Minibinder variants against a MarR family regulator

The target was a DNA-binding transcriptional regulator of the MarR family, from Alphaproteobacteria. Its binding site was a mostly helical surface, with small and hydrophobic residues alongside several charged side chains, and it took in a stretch of loop and the end of the chain.

Target sequence: MSLPDGEVDPLISSRVRAGILAFLSDRGAADFTELGAVLELANNTLSSHLQRLEAAGYIELRRGFLGRKPRTRVVLTQTGRTAWATHLDRLG

Starting binder, 66 residues: SPEFLKLIISKLLEDEKNAKTVAEMNIIYSYYSRKLSDPKDKEILRKVHEKSVKEFRKRKKKEAAQ

The predicted pose of the binder on its target:
């Protein structure tokens, strides 16, 4: 299988953003910290990619607390799930 | 079909050996997982993928130490 290359959804053309959606399509959601650790991304880099995905409606960021620690959950939306599925169908 | 699952596992592992990042491995996994319809087969593939990621990280650690 060839990895994705241009000529797809502009947000998914980034291998980082595609990797985020791929992970979330399996899990539905993840903590920001977990996602950064799995993908080996610095917080500011991950945050920038997530902001783009959120602006497109592909994910939701749900801010809260786990005990006294701040916690941000990253949740794949149905729109994001559909966009990712369409992308994979184009790969063949 | 057990034969189809074995084929998909083989293709996953072949493609993941050439991946340069975990993000790329996740893309490869998502692609092959969609070809399976049985949830139990998807779970088997997920475990194979997770083991492959652990092995990838070990290789990258070893290479960085050289």
């Amino acid at each position: 299988m060839s990895l994705p290359d241009g000529e797809v959804d502009p947000l998914i053309s980034s291998r980082v953003r595609a990797g985020i959606l791929a992970f979330l399509s399996d899990r539905g959601a993840a903590d920001f910290t977990e996602l950064g650790a799995v993908l080996e991304l610095a917080n500011n880099t991950l945050s920038s990619h997530l902001q783009r995905l959120e602006a497109a409606g592909y994910i939701e960021l749900r801010r809260g607390f786990l005990g006294r620690k701040p916690r941000t959950r990253v949740v794949l939306t149905q729109t994001g799930r559909t966009a990712w599925a369409t992308h994979l169908d184009r790969l063949g | 079909s057990p034969e189809f699952l074995k084929l998909i596992i083989s293709k996953l592992l072949e493609d993941e050996k050439n991946a340069k990042t975990v993000a790329e491995m996740n893309i490869i996994y998502s692609y092959y997982s969609r070809k399976l319809s049985d949830p139990k087969d998807k779970e088997i593939l997920r475990k194979v993928h997770e083991k492959s990621v652990k092995e990838f990280r070990k290789r990258k650690k070893k290479e960085a130490a050289q």

All structures and outcomes described here were computational predictions, and none was tested by experiment.

The starting binder met the target mainly through its second helix. Binder I27 lay against target A18, G19 and W84, and binder S30 hydrogen bonded to target S25 and W84. Binder Y31 and K35 both bonded to the backbone of the target's last residue, G92. Salt bridges joined binder E24, R34, R46 and R57 to target R15, D89, D26 and E40, respectively. Each variant was made from the working design, meaning the best one up to that point, and was compared with it. All mutations were in the binder.

In silico, V22A improved affinity over the starting design. The valine, in the second helix, had rested on target V38, whereas the alanine sat against target L39. Elsewhere, binder Y29 lost its hydrogen bond to target D26. The smaller side chain may have let the helix settle a little differently, although the contacts alone did not explain the gain. This variant became the working design.

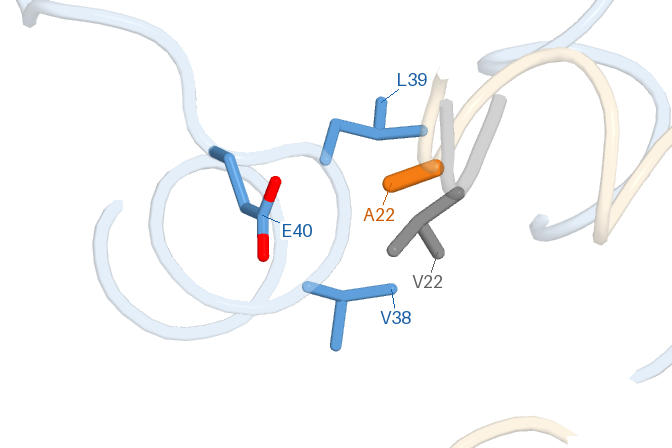
Binder mutation V22A, with the old side chain in gray, the new one in orange, and target V38, L39 and E40 in blue. The close-ups each come from a single predicted structure, whose polar contacts are dashed; the text goes by what most predictions agree on, which may be fewer bonds.

For the binder carrying K35N, predicted association with the target was strongly disfavored relative to the working design. The lysine had reached from the end of the second helix to the backbone of target G92, but the asparagine found no lasting partner. Binder R34 also lost contact with target A85, and the salt bridge from binder R46 to target D26 disappeared. Lysine's length and positive charge probably suited the target's C-terminus, and K35 was kept.

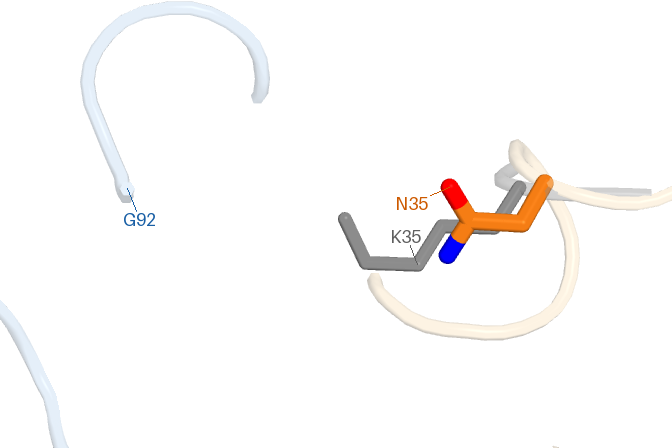
Binder mutation K35N beside target G92.

According to the prediction, A23H made the binder much worse at holding the target. The alanine, in the second helix, had only grazed target R15, V16, G19 and L39, and with histidine there the binder could not be placed reliably. A rigid, polar ring may have been a poor match for this largely nonpolar space.

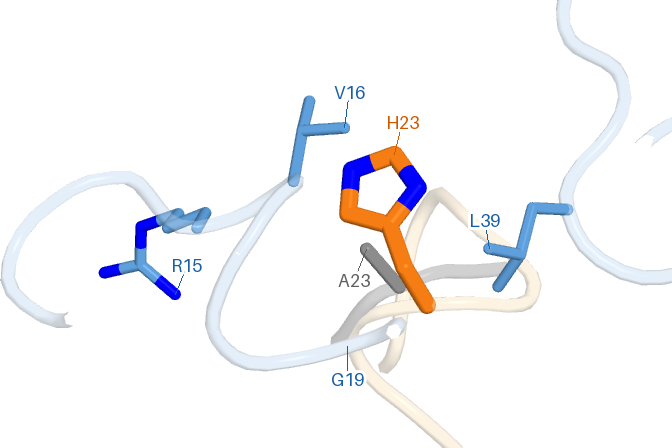
Binder mutation A23H with target R15, V16, G19 and L39.

The computed affinity of the Y31H variant fell far below that of the working design. The tyrosine, also in the second helix, had packed against target L88, L91 and G92 and hydrogen bonded to the G92 backbone. Histidine kept the contact with target L91 and touched target M1, but lost L88 and G92. The smaller ring apparently could not cover the leucines and reach the chain end as tyrosine did.

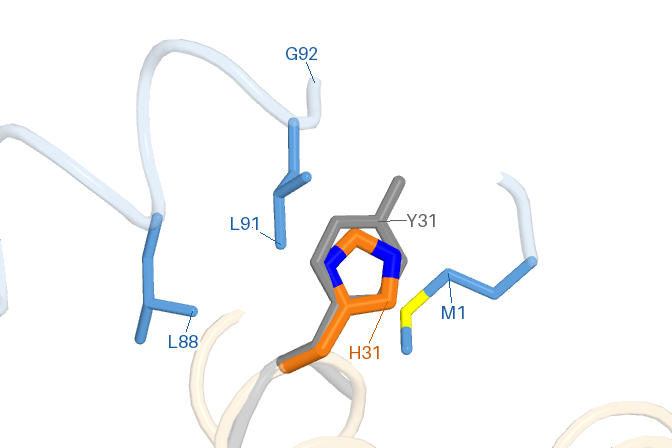
Binder mutation Y31H among target M1, L88, L91 and G92.

With R34F, modelled association was heavily disfavored. Late in the second helix, the arginine had laid its side chain across target A85 and L88 and paired its charge with target D89. The phenylalanine variant had no dependable binding pose. One likely reason was that a purely hydrophobic ring, though compatible with leucine, left the target's aspartate without a polar partner.

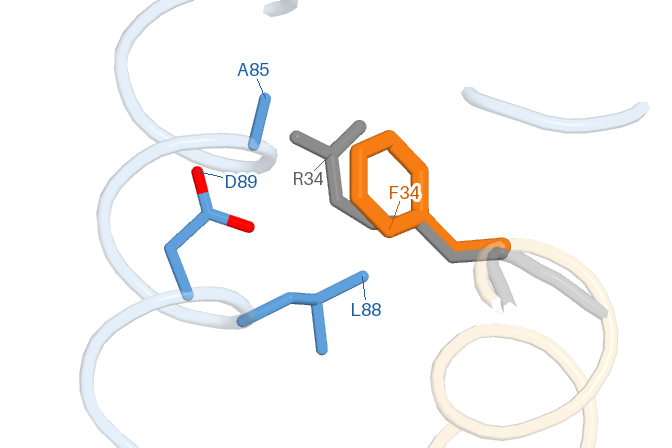
The R34F variant laid onto the earlier design's pose, with target A85, L88 and D89.

I27W was predicted to leave the binder with a much weaker hold on the target. In the middle of the second helix, the isoleucine had fitted against target R15, A18, G19 and W84. Tryptophan retained A18 and W84 but lost R15 and G19. Alanine and glycine leave a shallow hollow on a helix surface, and the indole was probably too large to sit in this one.

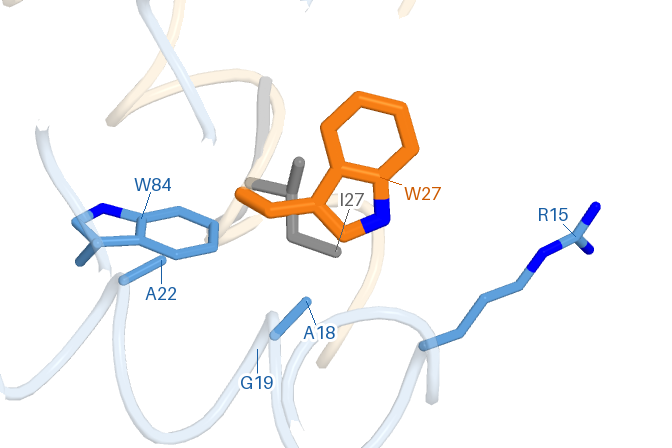
Binder mutation I27W with target R15, A18, G19, A22 and W84.

The R34H variant's affinity improved in silico over the working design. Histidine preserved the packing against target A85 and L88 and replaced the salt bridge to target D89 with a hydrogen bond. Set beside the phenylalanine result, this suggested that a ring was acceptable here provided it could bond to the aspartate, and that a salt bridge was not required. R34H was carried forward with V22A.

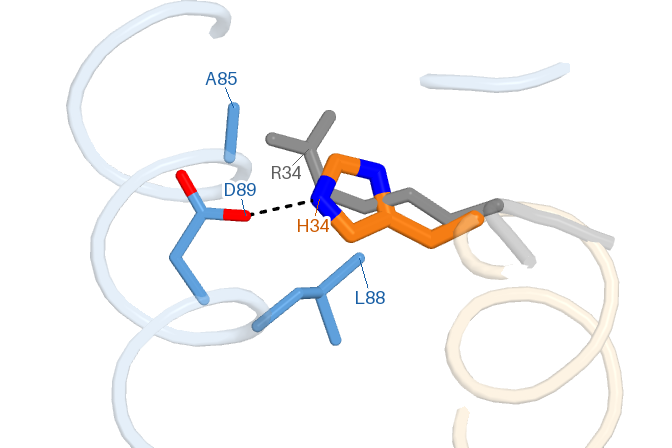
Binder mutation R34H next to target A85, L88 and D89.

For the binder with A22Y, computed association was less favorable than for the working design. The alanine at this stage touched target L39 and E40. Tyrosine kept both and added target V38, while binder K60 gained a salt bridge to target E40. These added contacts did not account for the decline, though fitting a bulky ring against the target's loop may have carried a cost. Alanine stayed.

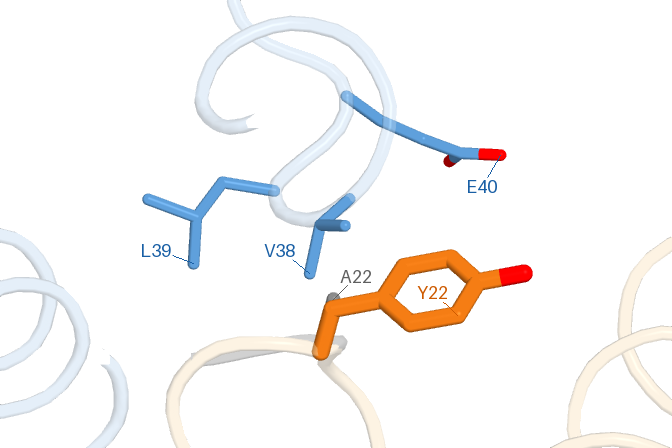
Binder mutation A22Y beside target V38, L39 and E40.

Together, K35M and K60E made the binder far worse at holding the target in the prediction. Binder K35 had bonded to the backbone of target G92, and binder K60, in the third helix, had only brushed target E40. No trustworthy pose emerged for the double mutant. Methionine cannot donate lysine's hydrogen bond, and a glutamate near target E40 could be repelled, so either mutation or both may have been responsible.

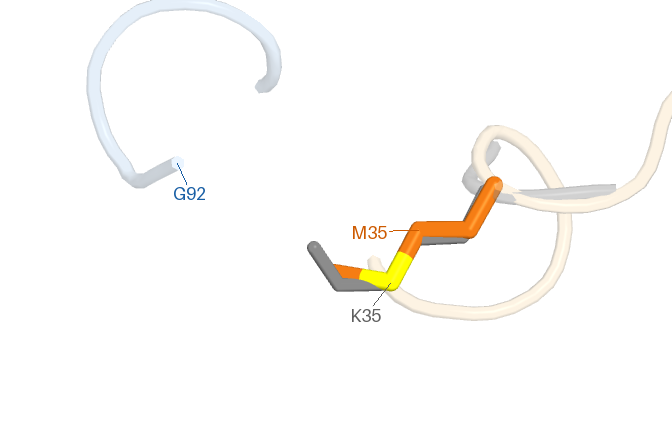
Binder mutation K35M near target G92, with the variant laid onto the earlier design's pose.

Predicted affinity dropped steeply with I27D. The isoleucine had covered target R15, A18, G19 and W84, and the aspartate variant could not be positioned with any certainty. Burying a carboxylate on that mostly nonpolar patch would be expected to be costly, even with an arginine nearby. Along with the tryptophan result, this pointed to a need for a medium-sized hydrophobic side chain.

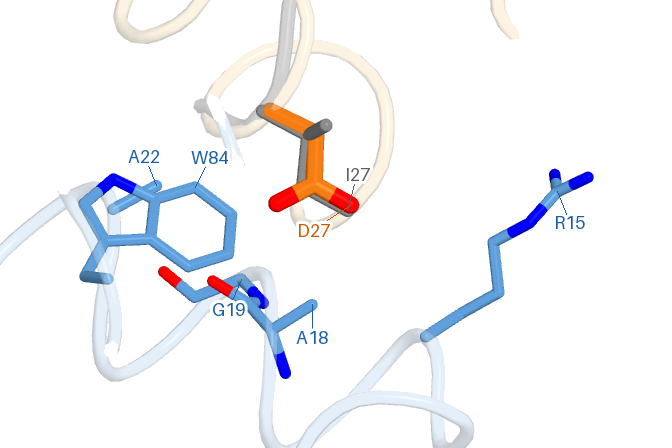
The I27D variant superimposed on the earlier design's pose, with target R15, A18, G19, A22 and W84.

For the E24V binder, association was predicted to be much less favorable than for the working design. The glutamate, in the second helix, had formed a salt bridge with target R15, and with valine the binder's placement became uncertain. Losing the charge pair was the simplest explanation, although valine's weaker tendency to form helix may have contributed.

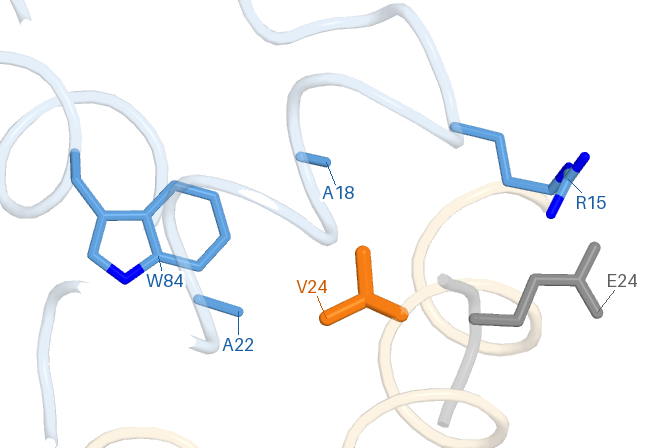
Binder mutation E24V with target R15, A18, A22 and W84.

According to the prediction, Y29F made the binder better at holding the target. At this second-helix position both rings packed against target D26, and the only other change was that binder I27 lost contact with target R15. The tyrosine's hydrogen bond to target D26 had already gone with V22A, so its hydroxyl may have been dispensable, but the contacts gave no clear reason for an improvement. Y29F joined the working design.

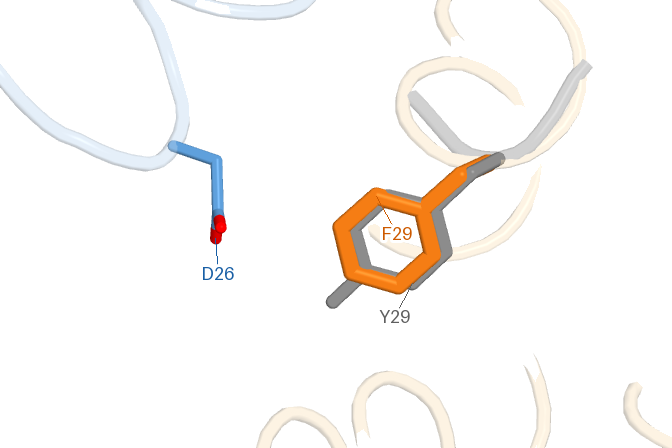
Binder mutation Y29F against target D26.

In silico, the E24D variant's affinity was on par with the working design. Aspartate maintained the salt bridge to target R15, while binder I27 lost its contact with target W84. Given the valine result, the negative charge seemed to matter more at this position than the length of the side chain. The working design kept E24.

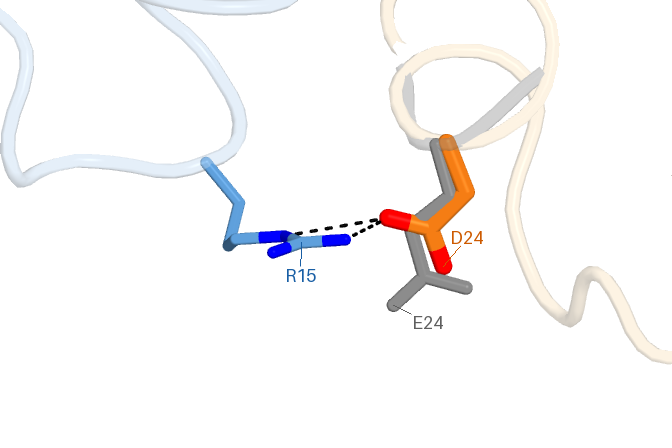
Binder mutation E24D beside target R15.

For the binder carrying both A23I and N26T, modelled association was favored over the working design. Where the alanine had scarcely reached the target, isoleucine packed against target V16, L39 and L41. One helical turn along, the asparagine had lain on target G19 and F23, and threonine instead met target A22, F23 and L39. Binder I27 lost its contact with target W84. The branched side chains plausibly filled this hydrophobic patch more fully, but neither mutation was tested alone, so the gain belonged to the pair. Both were carried forward.

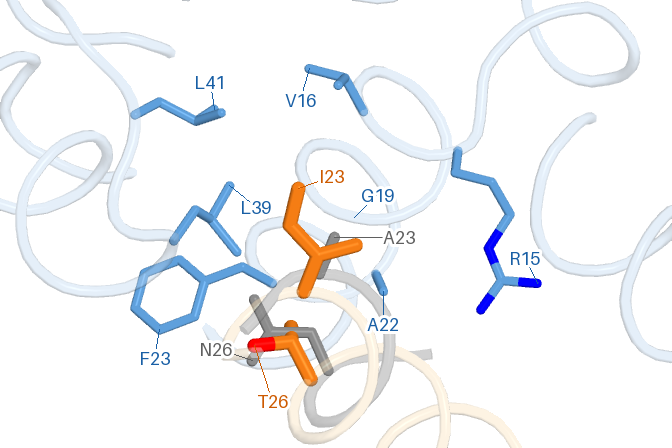
Binder mutations A23I and N26T with target R15, V16, G19, A22, F23, L39 and L41.

S10A left the binder no better or worse at holding the target, as predicted. This position lay in the first helix, and neither serine nor alanine made a persistent contact with the target. A small substitution away from the interface would be expected to matter little, and it was not kept.

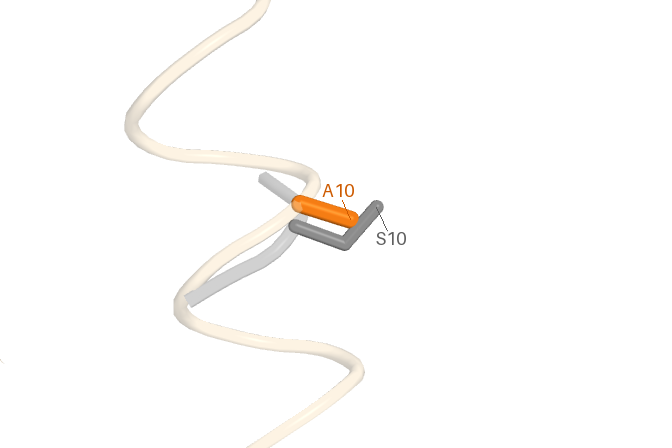
Binder mutation S10A, with no target residue near enough to be drawn.

With A22V, which restored the starting residue, computed affinity stayed about level with the working design. Alanine had touched target L39 and E40, and valine touched only E40. Meanwhile binder I23 gained contact with target R15, and binder R57 bonded to the backbones of target A37 and V38. Alanine's earlier advantage thus appeared to depend on the rest of the binder, which by now had changed at neighboring positions. A22 remained in the working design.

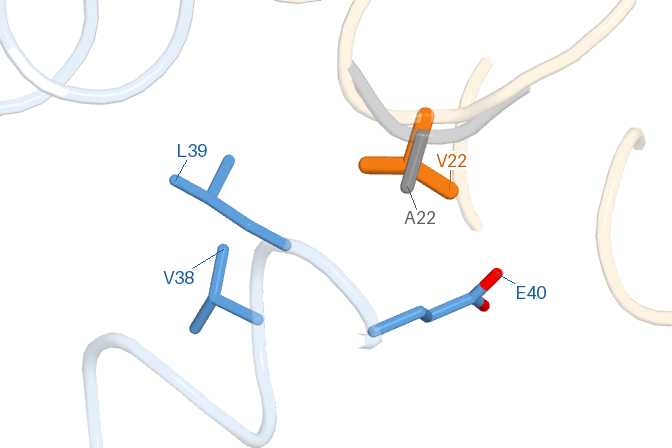
Binder mutation A22V next to target V38, L39 and E40.

For the F29H binder, predicted association was comparable to that of the working design. Histidine lay against target D26 as phenylalanine had, with no new hydrogen bond. The position evidently accepted a polar ring as well as a nonpolar one, so hydrophobicity alone was unlikely to explain phenylalanine's edge over tyrosine. F29 was retained.

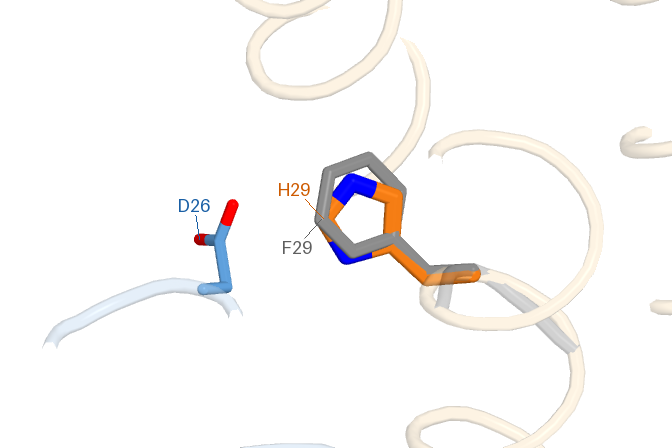
Binder mutation F29H against target D26.

In the prediction, E50D made no appreciable difference to the binder's hold on the target. Neither acid engaged the target consistently from this third-helix position, and the exchange preserved the charge. The mutation was not carried forward.

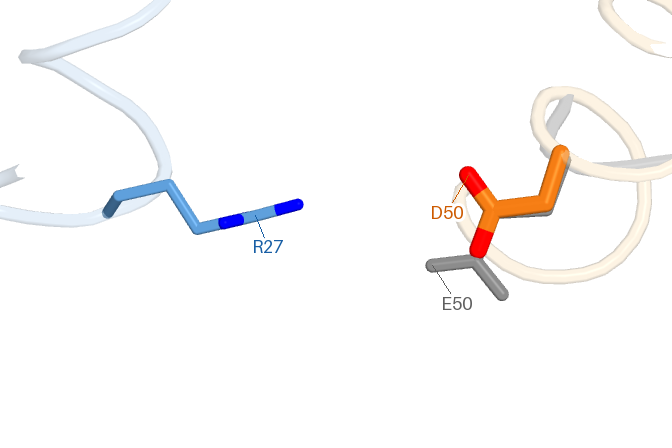
Binder mutation E50D with target R27.

The variant combining D15E and I23V roughly matched the working design in modelled affinity. Binder position 15, in the first helix, had no stable contact with either acid in place. At binder position 23, valine kept target L39 and picked up target R15, but gave up target V16 and L41. A smaller branched side chain therefore seemed tolerable, at least alongside D15E. Neither mutation was kept.

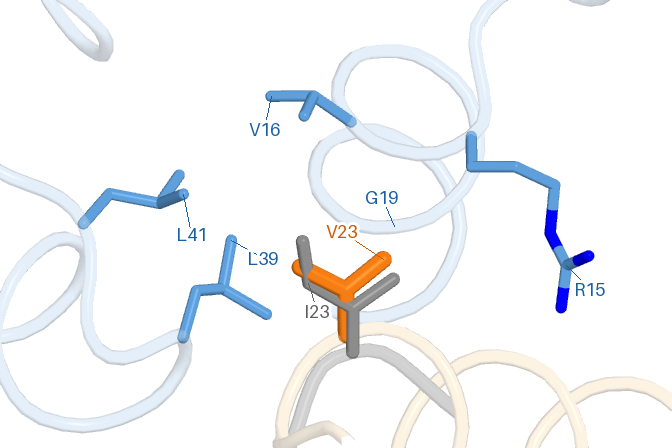
Binder mutation I23V among target R15, V16, G19, L39 and L41.

The best design of the series carried V22A, A23I, N26T, Y29F and R34H. It was predicted to bind far better than the starting design, and its interface was modelled with confidence.

Final binder sequence: SPEFLKLIISKLLEDEKNAKTAIEMTIIFSYYSHKLSDPKDKEILRKVHEKSVKEFRKRKKKEAAQ

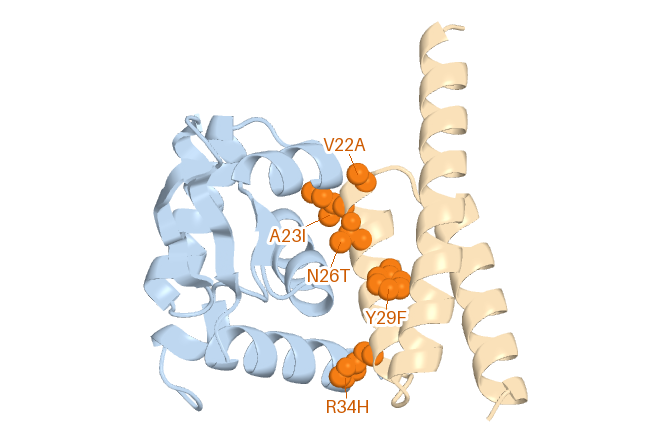
The whole final complex, with the target in pale blue, the binder in pale orange and the side chains that differ from the start as orange spheres.

Overall, the predictions favored a binder whose second helix presented compact, mostly aliphatic side chains to the target's nonpolar surface. Binder position 27 did best with isoleucine over target A18 and G19. Isoleucine at binder position 23, paired with threonine at 26, covered target V16, A22, F23, L39 and L41, and valine at 23 appeared acceptable too. Binder position 22 suited alanine, or valine in the later design, and position 29 suited phenylalanine or histidine against target D26.

Around that patch, the predictions favored specific polar partners. These were binder Y31 and K35 for the backbone of target G92, and histidine, ahead of arginine, at binder position 34 for target D89. An acid was also preferred at binder position 24, although its salt bridge to target R15 was not among the final design's contacts. Binder S30, bonded to target S25 and W84, and binder R46, paired with target D26, were part of the final interface but were never varied. The changes to avoid, on these predictions, were bulky rings at binder positions 22, 23 and 27, an acid at 27, and substitutions that removed the hydrogen bond or charge pairing at 24, 31, 34 or 35.